Researcher: The target is a LuxR family transcriptional regulator, possibly just one domain of it, and the binder is a 67-residue minibinder.

Target sequence: MIRVVLVDDQPLVRTGIRALLERADDVEVVGEAADGREGVALVRRVRPDVVLMDLQMPVLDGIAATRRIVADPAPGSGPPDGARSATGADGAAPGPRVVVLTTFDDDANLFAALRAGASGFLLKDASPDELRGAVRTAAAGDALLSPAVTARVVAQAVDAGRRDDALVAAVADRLTDREREVLAHVGRGLTNDEIGAVLFMSPATARTHVGRVLAKLGVRDRAGLVVVAYETGLVRPGTPPR

Starting binder: SEEAVRRLTRAFEERAGEARARFVRKMEAYARAGGEEAEEEARLDRLDYPIQMLILILNYLKKLRQL

Predicted structure:
Amino acid sequence: MIRVVLVDDQPLVRTGIRALLERADDVEVVGEAADGREGVALVRRVRPDVVLMDLQMPVLDGIAATRRIVADPAPGSGPPDGARSATGADGAAPGPRVVVLTTFDDDANLFAALRAGASGFLLKDASPDELRGAVRTAAAGDALLSPAVTARVVAQAVDAGRRDDALVAAVADRLTDREREVLAHVGRGLTNDEIGAVLFMSPATARTHVGRVLAKLGVRDRAGLVVVAYETGLVRPGTPPR
Amino acid sequence: SEEAVRRLTRAFEERAGEARARFVRKMEAYARAGGEEAEEEARLDRLDYPIQMLILILNYLKKLRQL
Repeated sequence: MIRVVLVDDQPLVRTGIRALLERADDVEVVGEAADGREGVALVRRVRPDVVLMDLQMPVLDGIAATRRIVADPAPGSGPPDGARSATGADGAAPGPRVVVLTTFDDDANLFAALRAGASGFLLKDASPDELRGAVRTAAAGDALLSPAVTARVVAQAVDAGRRDDALVAAVADRLTDREREVLAHVGRGLTNDEIGAVLFMSPATARTHVGRVLAKLGVRDRAGLVVVAYETGLVRPGTPPR
Repeated sequence: SEEAVRRLTRAFEERAGEARARFVRKMEAYARAGGEEAEEEARLDRLDYPIQMLILILNYLKKLRQL
């Protein structure tokens, strides 16, 4: 059972999204919040698997809320129920995955949301199947970065002359040539299937390389690798969407 | 501004048209497949589509108020 928290300032939007999600047998909406401050407090209390986070809210916006949720040092991000007691809690899951809800014309601050630790983006007008699939993908620890959204995020990125020299060095020193190729394609928004096709490897092998890159760079998830690829210069803004 | 409103409205109309077109294609596919499973999927999608439309409209109206 994937436990979801919805954070959006529009009550009817939350009701609609809940109705669409709960048609899936493996998804449960365990809480709702109307603003970022309430959302942060709720996530800390409930410890969901996935947070669907609207960006434009009063009180505390979705980028600030995302940053607070991801930065929370609390151990054990699993649900607060008897299952943890029964298992002994030594298999604690990663922290909640934040998926940002956006509209196609809301290009502002998408890169900032990734830098805050968002695991991906989902259009609010996505099809019901896409909405349910996105929750499953995020819960599995995969990024929700379509090529079209990734291209828009990259186009918004401002390389204001800042480059993380330590991160550039880590990419150069710790990654193999093959791993750098994989990282570059992750930055372009390619899936493991697409990376496999381009680099002539199986999707399973591409997944293994992504996992090694995450471990070697100390990056939490695939969305964080997009940030790394862009900030190290492996990927440049303006790459056309597929 | 007038141009910002026009741009937002055009974008909304494009997204709504795409959602409708996708829904229609799904209904046609279910009709071609036939059978109990396809009928249940069609029933569920007919419930889901108005909800998707409502979310789209509500987000459009929210953005209009911000202009």

What is the site like?

Modeller: It combines a largely nonpolar helical surface, including Leu12, Val13, Gly16 and Leu20, with loops carrying Phe104 and the acidic Asp9, Asp105 and Asp125. The target's helices also supply the charged Arg23, Asp129 and Arg132. The binder meets this surface with two helices, mostly the second. All the structures and binding outcomes here are computed, not measured.

Researcher: The starting binder is our reference until a step improves on it. What does Lys62 to His do, late in helix 2?

Modeller: It is predicted to impair binding. Lys62 forms salt bridges with the target's Asp9 and Asp54, hydrogen-bonds to the backbone of Gln56 and rests against Gln10. Histidine keeps only the Gln10 contact. Shorter and mostly uncharged, it probably serves this acidic spot poorly, even though it avoids lysine's closeness to the target's positive Lys124.

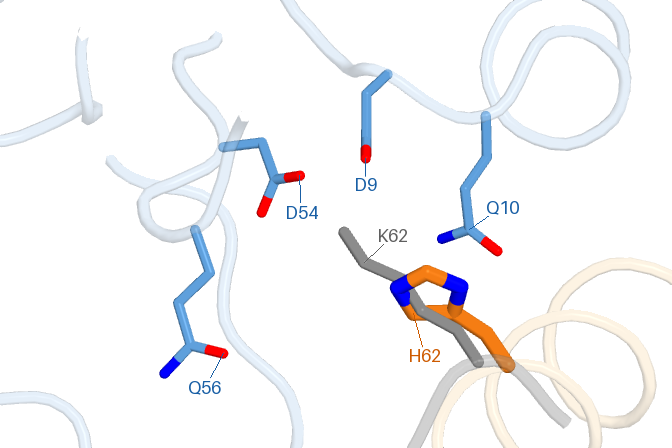
Lys62 to His, with the old side chain in gray, the new one in orange, and target residues Asp9, Gln10, Asp54 and Gln56 in blue. In every panel, a dashed line is a polar contact in that particular model; the discussion ignores those that don't recur across predictions.

Researcher: What about Leu47 to His together with Leu58 to Phe, both in helix 2?

Modeller: The modelled interaction gets much weaker. In the reference, Leu47 lies against the target's Arg23, and Leu58 against its Leu12 and Val13. The variant cannot be placed reliably on the target, so its contacts are unknown. Added polarity at 47 or added bulk at 58 could be responsible.

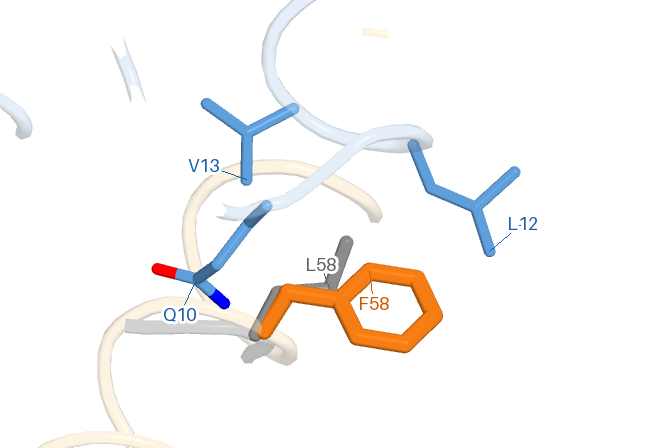
Leu58 to Phe, with target residues Gln10, Leu12 and Val13.

Researcher: And Lys63 to Ala, near the binder's C-terminus?

Modeller: Predicted binding is reduced. Lys63 touches the target's Thr103 and pairs with its Asp105, whereas alanine makes no lasting contact. The binder's Phe12 and Tyr60 gain contact with the target's Phe104, but apparently that does not make up for removing a long, positive side chain beside an acidic loop.

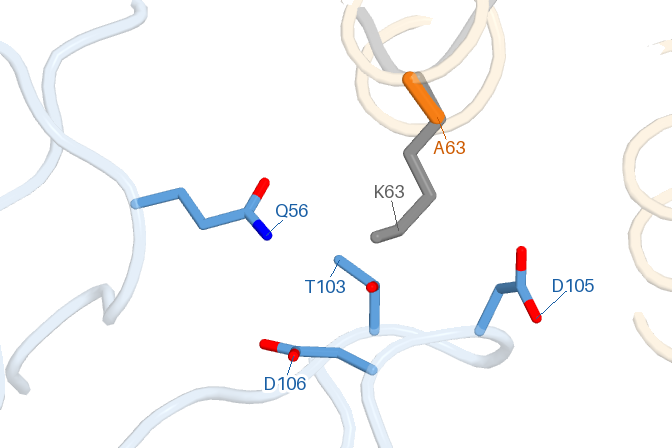
Lys63 to Ala, with target residues Gln56, Thr103, Asp105 and Asp106.

Researcher: How does Pro50 to Ala fare, in the middle of helix 2?

Modeller: It is predicted to bind better, and becomes the reference. Neither residue holds a contact with the target, but the surroundings change: the binder's Glu41 and Asp45 gain salt bridges to the target's Arg23, and Leu44 settles against that arginine as Leu47 leaves it. Proline cannot donate a backbone hydrogen bond and tends to bend helices, so alanine plausibly lets helix 2 present these side chains better.

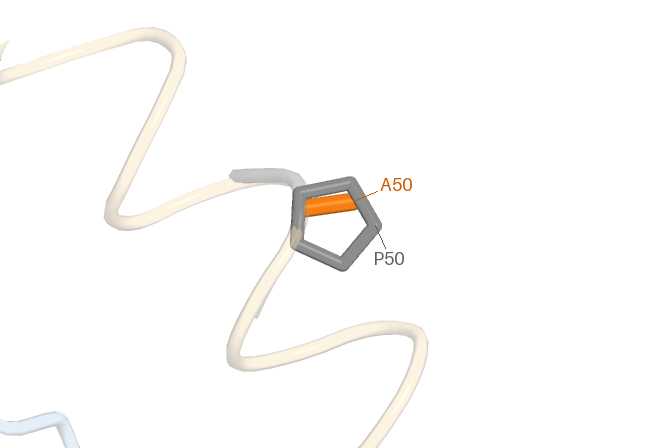
Pro50 to Ala, with no target residue near enough to draw.

Researcher: With Ala50 carried forward, what follows from Lys26 to Glu in helix 1?

Modeller: Predicted binding is greatly reduced. Lys26 forms a salt bridge with the target's Asp129, and with glutamate no dependable arrangement of the complex emerges. The likely reason is that reversing the charge turns attraction into repulsion.

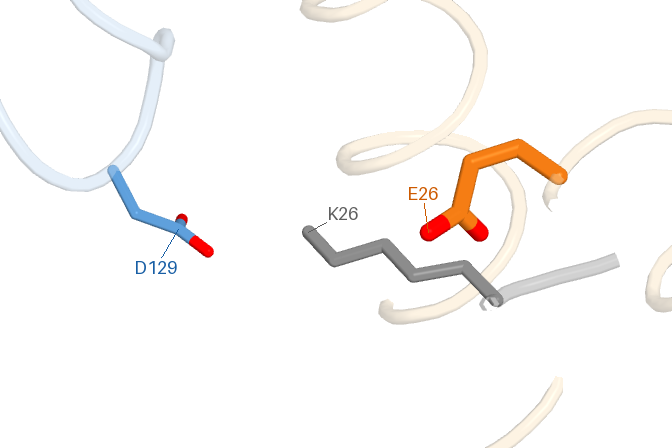
Lys26 to Glu beside target Asp129, with the variant overlaid on the earlier design's pose.

Researcher: Suppose a step combines Leu58 to Pro and Tyr60 to Phe in helix 2.

Modeller: That variant is predicted to bind far worse. Proline still meets the target's Leu12 and Val13, and neither aromatic residue at 60 engages the target consistently. However, the binder shifts, and its Ile55 loses contact with the target's Lys124. Helix distortion by proline is a reasonable suspicion, though this step does not separate the mutations.

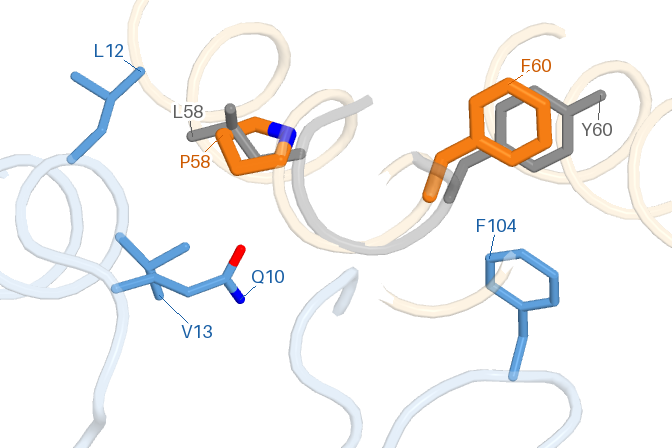
Leu58 to Pro and Tyr60 to Phe, with target residues Gln10, Leu12, Val13 and Phe104.

Researcher: What happens with Gln52 to Leu, midway along helix 2?

Modeller: Predicted binding is essentially unchanged, so the reference keeps glutamine. Gln52 hydrogen-bonds to the backbone of the target's Asp125 and touches Pro128. Leucine simply leans on Asp125, while the binder's Asn59 and Lys62 draw away from the target's Lys124. New packing and less repulsion between the lysines may offset the lost hydrogen bond.

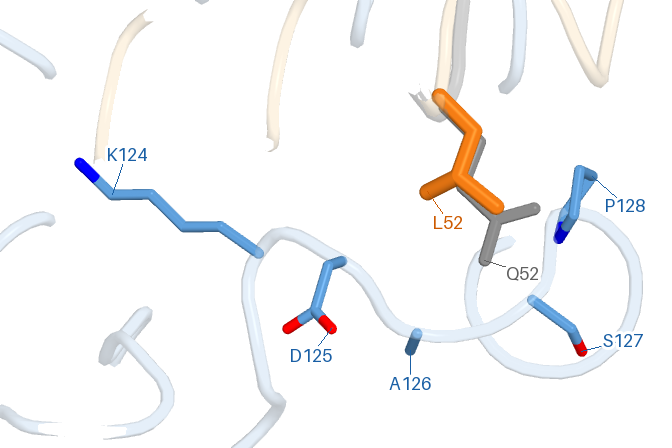
Gln52 to Leu, with the target stretch from Lys124 to Pro128.

Researcher: How about Leu8 to Ala in helix 1, with Asp45 to Gln in helix 2?

Modeller: The pair is predicted to impair binding severely. Leu8 sits against the target's Phe104 and Asp105, while alanine only grazes Asp105. Gln45 gives up aspartate's salt bridge to the target's Arg23, and the binder's Lys63 also leaves Thr103. Packing and charge pairing are lost together, so neither mutation can take the blame alone.

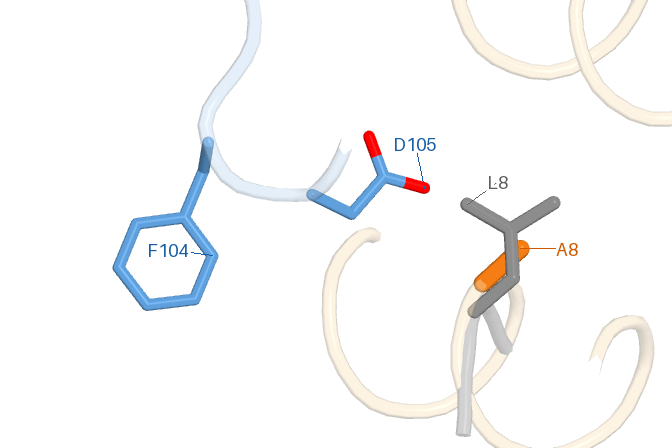
Leu8 to Ala, with target residues Phe104 and Asp105.

Researcher: And Asp45 to Asn by itself?

Modeller: The modelled interaction gets much weaker. Asparagine has nearly aspartate's shape but no charge, and it fails to hold the target's Arg23. The binder's Glu41 loses its bridge to Arg23 too, and Gln52 and Lys63 lose their contacts with the target's Pro128 and Thr103, although Arg22 gains one with Ser127. This suggests that the negative charge at 45 helps seat the whole helix.

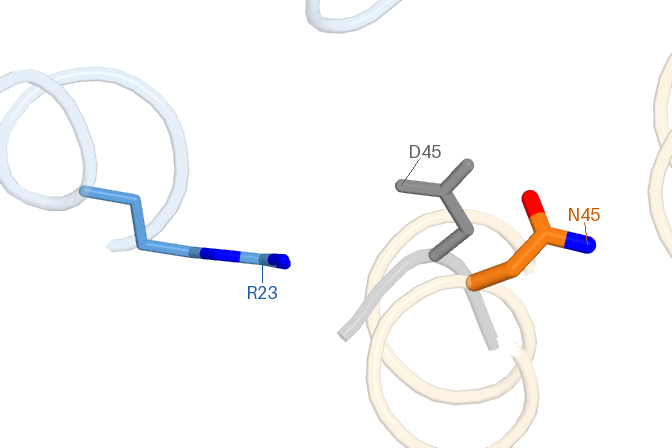
Asp45 to Asn, with target Arg23.

Researcher: One position earlier, what does Leu44 to Phe do?

Modeller: It is predicted to bind far worse. Phenylalanine rests on the target's Arg23 as leucine does, and the only contact lost is between the binder's Gln52 and the target's Pro128. A rigid ring may fit less well, but the contacts do not explain so large an effect.

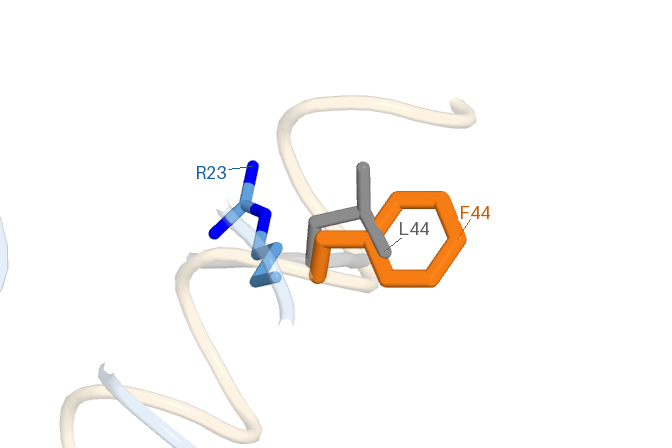
Leu44 to Phe, with target Arg23.

Researcher: What about Gln66 to Met, at the tip of helix 2?

Modeller: Predicted binding stays about the same, and the mutation is not kept. Both side chains merely brush the target's Gln56, so trading a polar amide for a nonpolar group probably matters little at this edge.

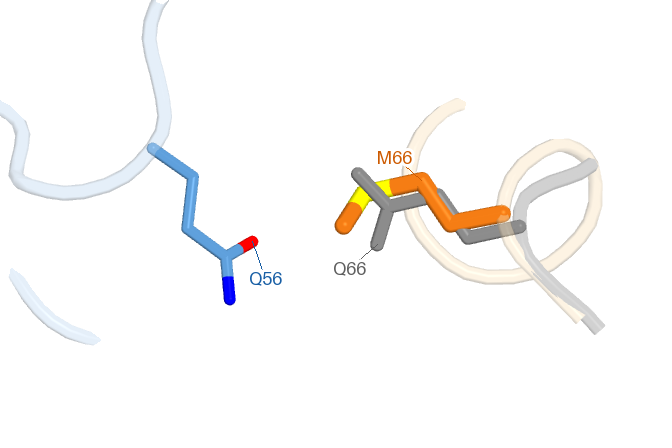
Gln66 to Met, with target Gln56.

Researcher: How does Leu44 to Val compare with the reference?

Modeller: The modelled interaction gets weaker. The shorter valine hardly reaches the target's Arg23, the salt bridges from the binder's Glu41 and Asp45 to that arginine disappear, and Gln52 leaves the target's Pro128. Since both a larger and a smaller residue fall short, leucine's particular shape seems to suit this spot.

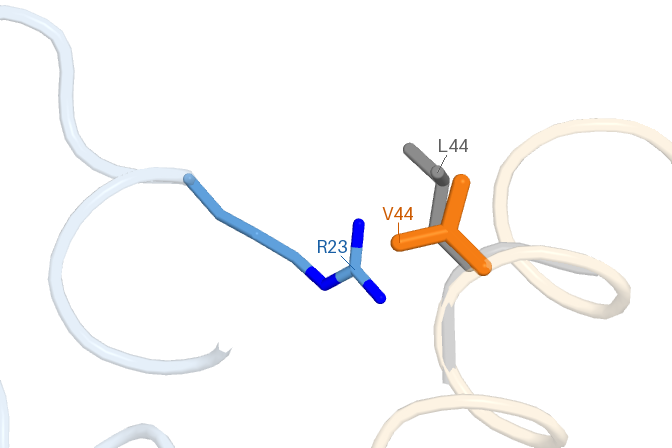
Leu44 to Val, with target Arg23.

Researcher: And Leu44 to Tyr combined with Lys63 to Glu?

Modeller: Predicted binding is sharply reduced. Tyrosine stays against the target's Arg23, and the binder's Gln52 again loses Pro128. In this reference Lys63 touches the target's Thr103 and pairs with Asp106; glutamate keeps Thr103 and hydrogen-bonds to it, but loses the salt bridge. A ring at 44 and an acid beside an acidic loop may both contribute.

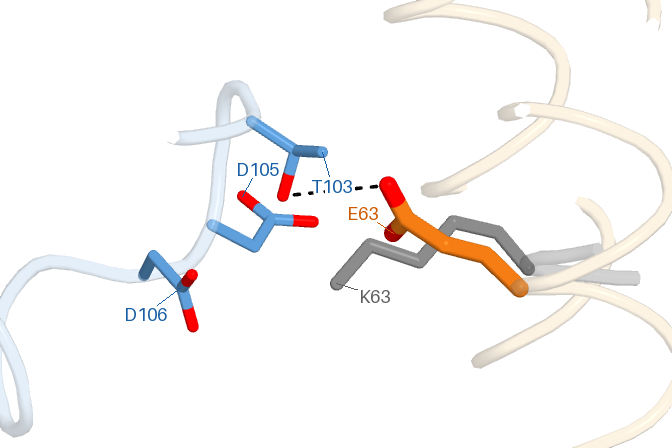
Lys63 to Glu, with target residues Thr103, Asp105 and Asp106.

Researcher: In helix 1, what is the effect of Arg22 to Glu?

Modeller: The modelled interaction is about as strong as before, and Arg22 stays. Arginine only skims the target's Ser127, and glutamate finds no regular partner. The binder's Asn59 also loses its packing against the target's Lys124. Unlike Lys26, Arg22 has no salt bridge to the target, which may be why reversing its charge is tolerated.

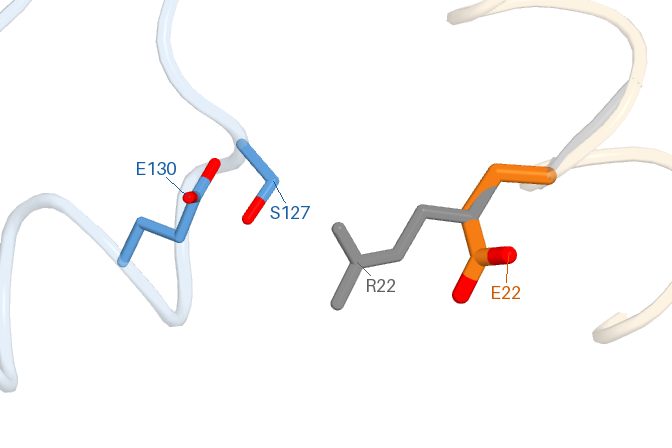
Arg22 to Glu, with target residues Ser127 and Glu130.

Researcher: What comes of Ala11 to Val in helix 1, along with Gln52 to Arg?

Modeller: Together they are predicted to impair binding greatly. Valine touches the target's Phe104, as alanine does. Arg52 keeps the hydrogen bond to the target's Asp125 backbone and lies along Asp125, Ala126 and Ser127 instead of Pro128, while the binder's Asn59 loses its hydrogen bond to the target's Gln10. Either larger residue might nudge the binder out of its preferred fit.

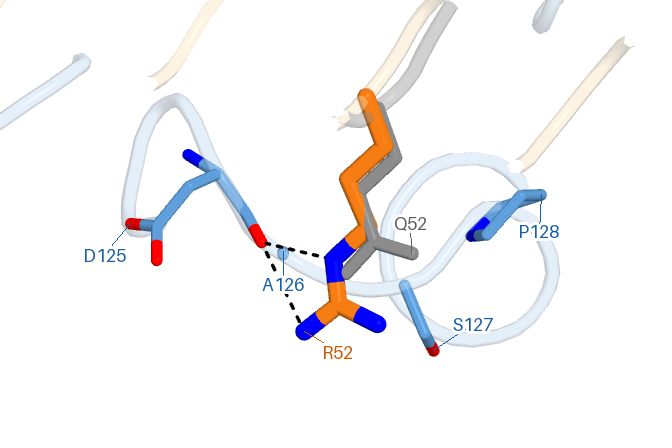
Gln52 to Arg, with target residues Asp125, Ala126, Ser127 and Pro128.

Researcher: What about Ala11 to Lys with Leu47 to Arg?

Modeller: The modelled interaction gets stronger, and both mutations enter the reference. Lys11 keeps the contact with the target's Phe104, presumably through its hydrocarbon stem. Leu47 has no persistent partner in the previous reference, whereas the longer arginine hydrogen-bonds to the backbone of the target's Ala19. The binder's Ile55 loses contact with the target's Ile17. The new hydrogen bond is a plausible contributor, but neither mutation is seen alone.

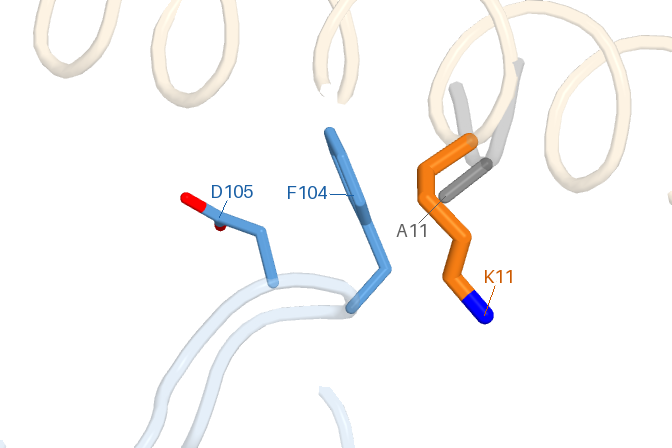
Ala11 to Lys, with target residues Phe104 and Asp105.

Researcher: On that reference, what does Tyr60 to Phe do?

Modeller: Predicted binding is practically unchanged, so tyrosine remains. Tyr60 makes glancing contact with the target's Phe104, and phenylalanine, lacking the hydroxyl, packs against it more fully to no evident benefit. This points toward Pro58 as the trouble in the earlier pair, although the reference has since changed.

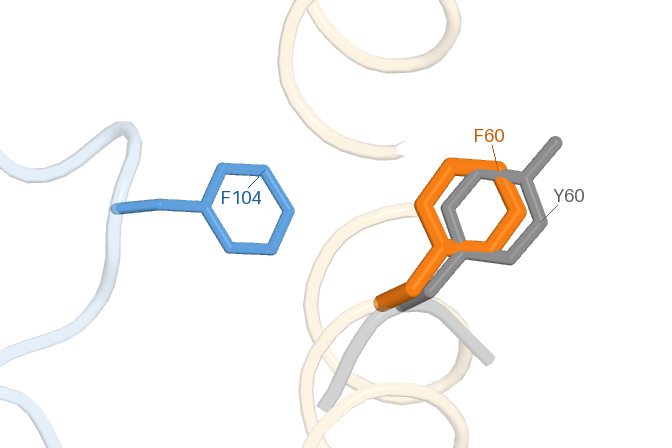
Tyr60 to Phe, with target Phe104.

Researcher: Which design comes out best overall?

Modeller: The one carrying Ala11 to Lys, Leu47 to Arg and Pro50 to Ala. It is predicted to bind far better than the start, and its interface is modelled with confidence.

Final binder: SEEAVRRLTRKFEERAGEARARFVRKMEAYARAGGEEAEEEARLDRRDYAIQMLILILNYLKKLRQL

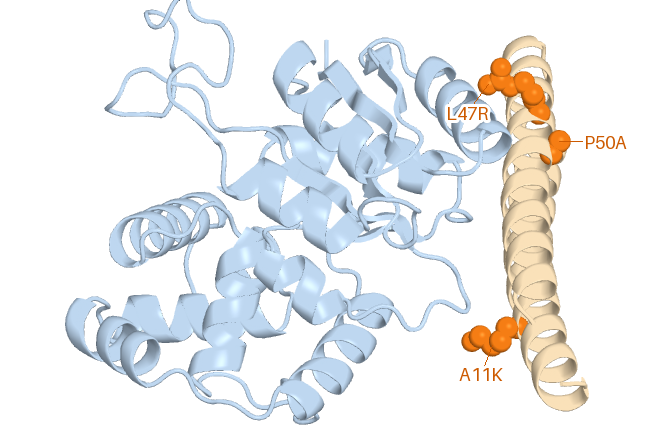
The whole final complex, with the target in pale blue, the binder in pale orange, and the changed side chains Lys11, Arg47 and Ala50 as orange spheres.

Researcher: So what does this target want from a binder?

Modeller: The predictions favor a nonpolar helix face bordered by complementary charges. The binder's Ile51, Ile55 and Leu58 cover the target helix from Leu12 to Leu20, while its Leu8, Lys11, Phe12, Arg15 and Leu56 gather around the target's Phe104. The binder's Asp48 pairs with the target's Arg23 and Arg132, Arg15 pairs with Asp125, and Asn59 hydrogen-bonds to Gln10. These roles rest on modelled contacts, since none of those positions is mutated alone.

Single mutations give firmer guidance. The predictions favor an acid at 45 and leucine at 44 against the target's Arg23, and lysines at 26, 62 and 63 facing its Asp129, Asp9 and Asp105 or Asp106, respectively. They also favor alanine over proline at 50, and Lys11 with Arg47 as a pair. Glu22, Leu52, Phe60 and Met66 are each tolerated in the binder.

They argue against proline within helix 2, neutralizing Asp45, reversing the charge of Lys26, removing that of Lys62 or Lys63, and putting an aromatic ring or valine at 44.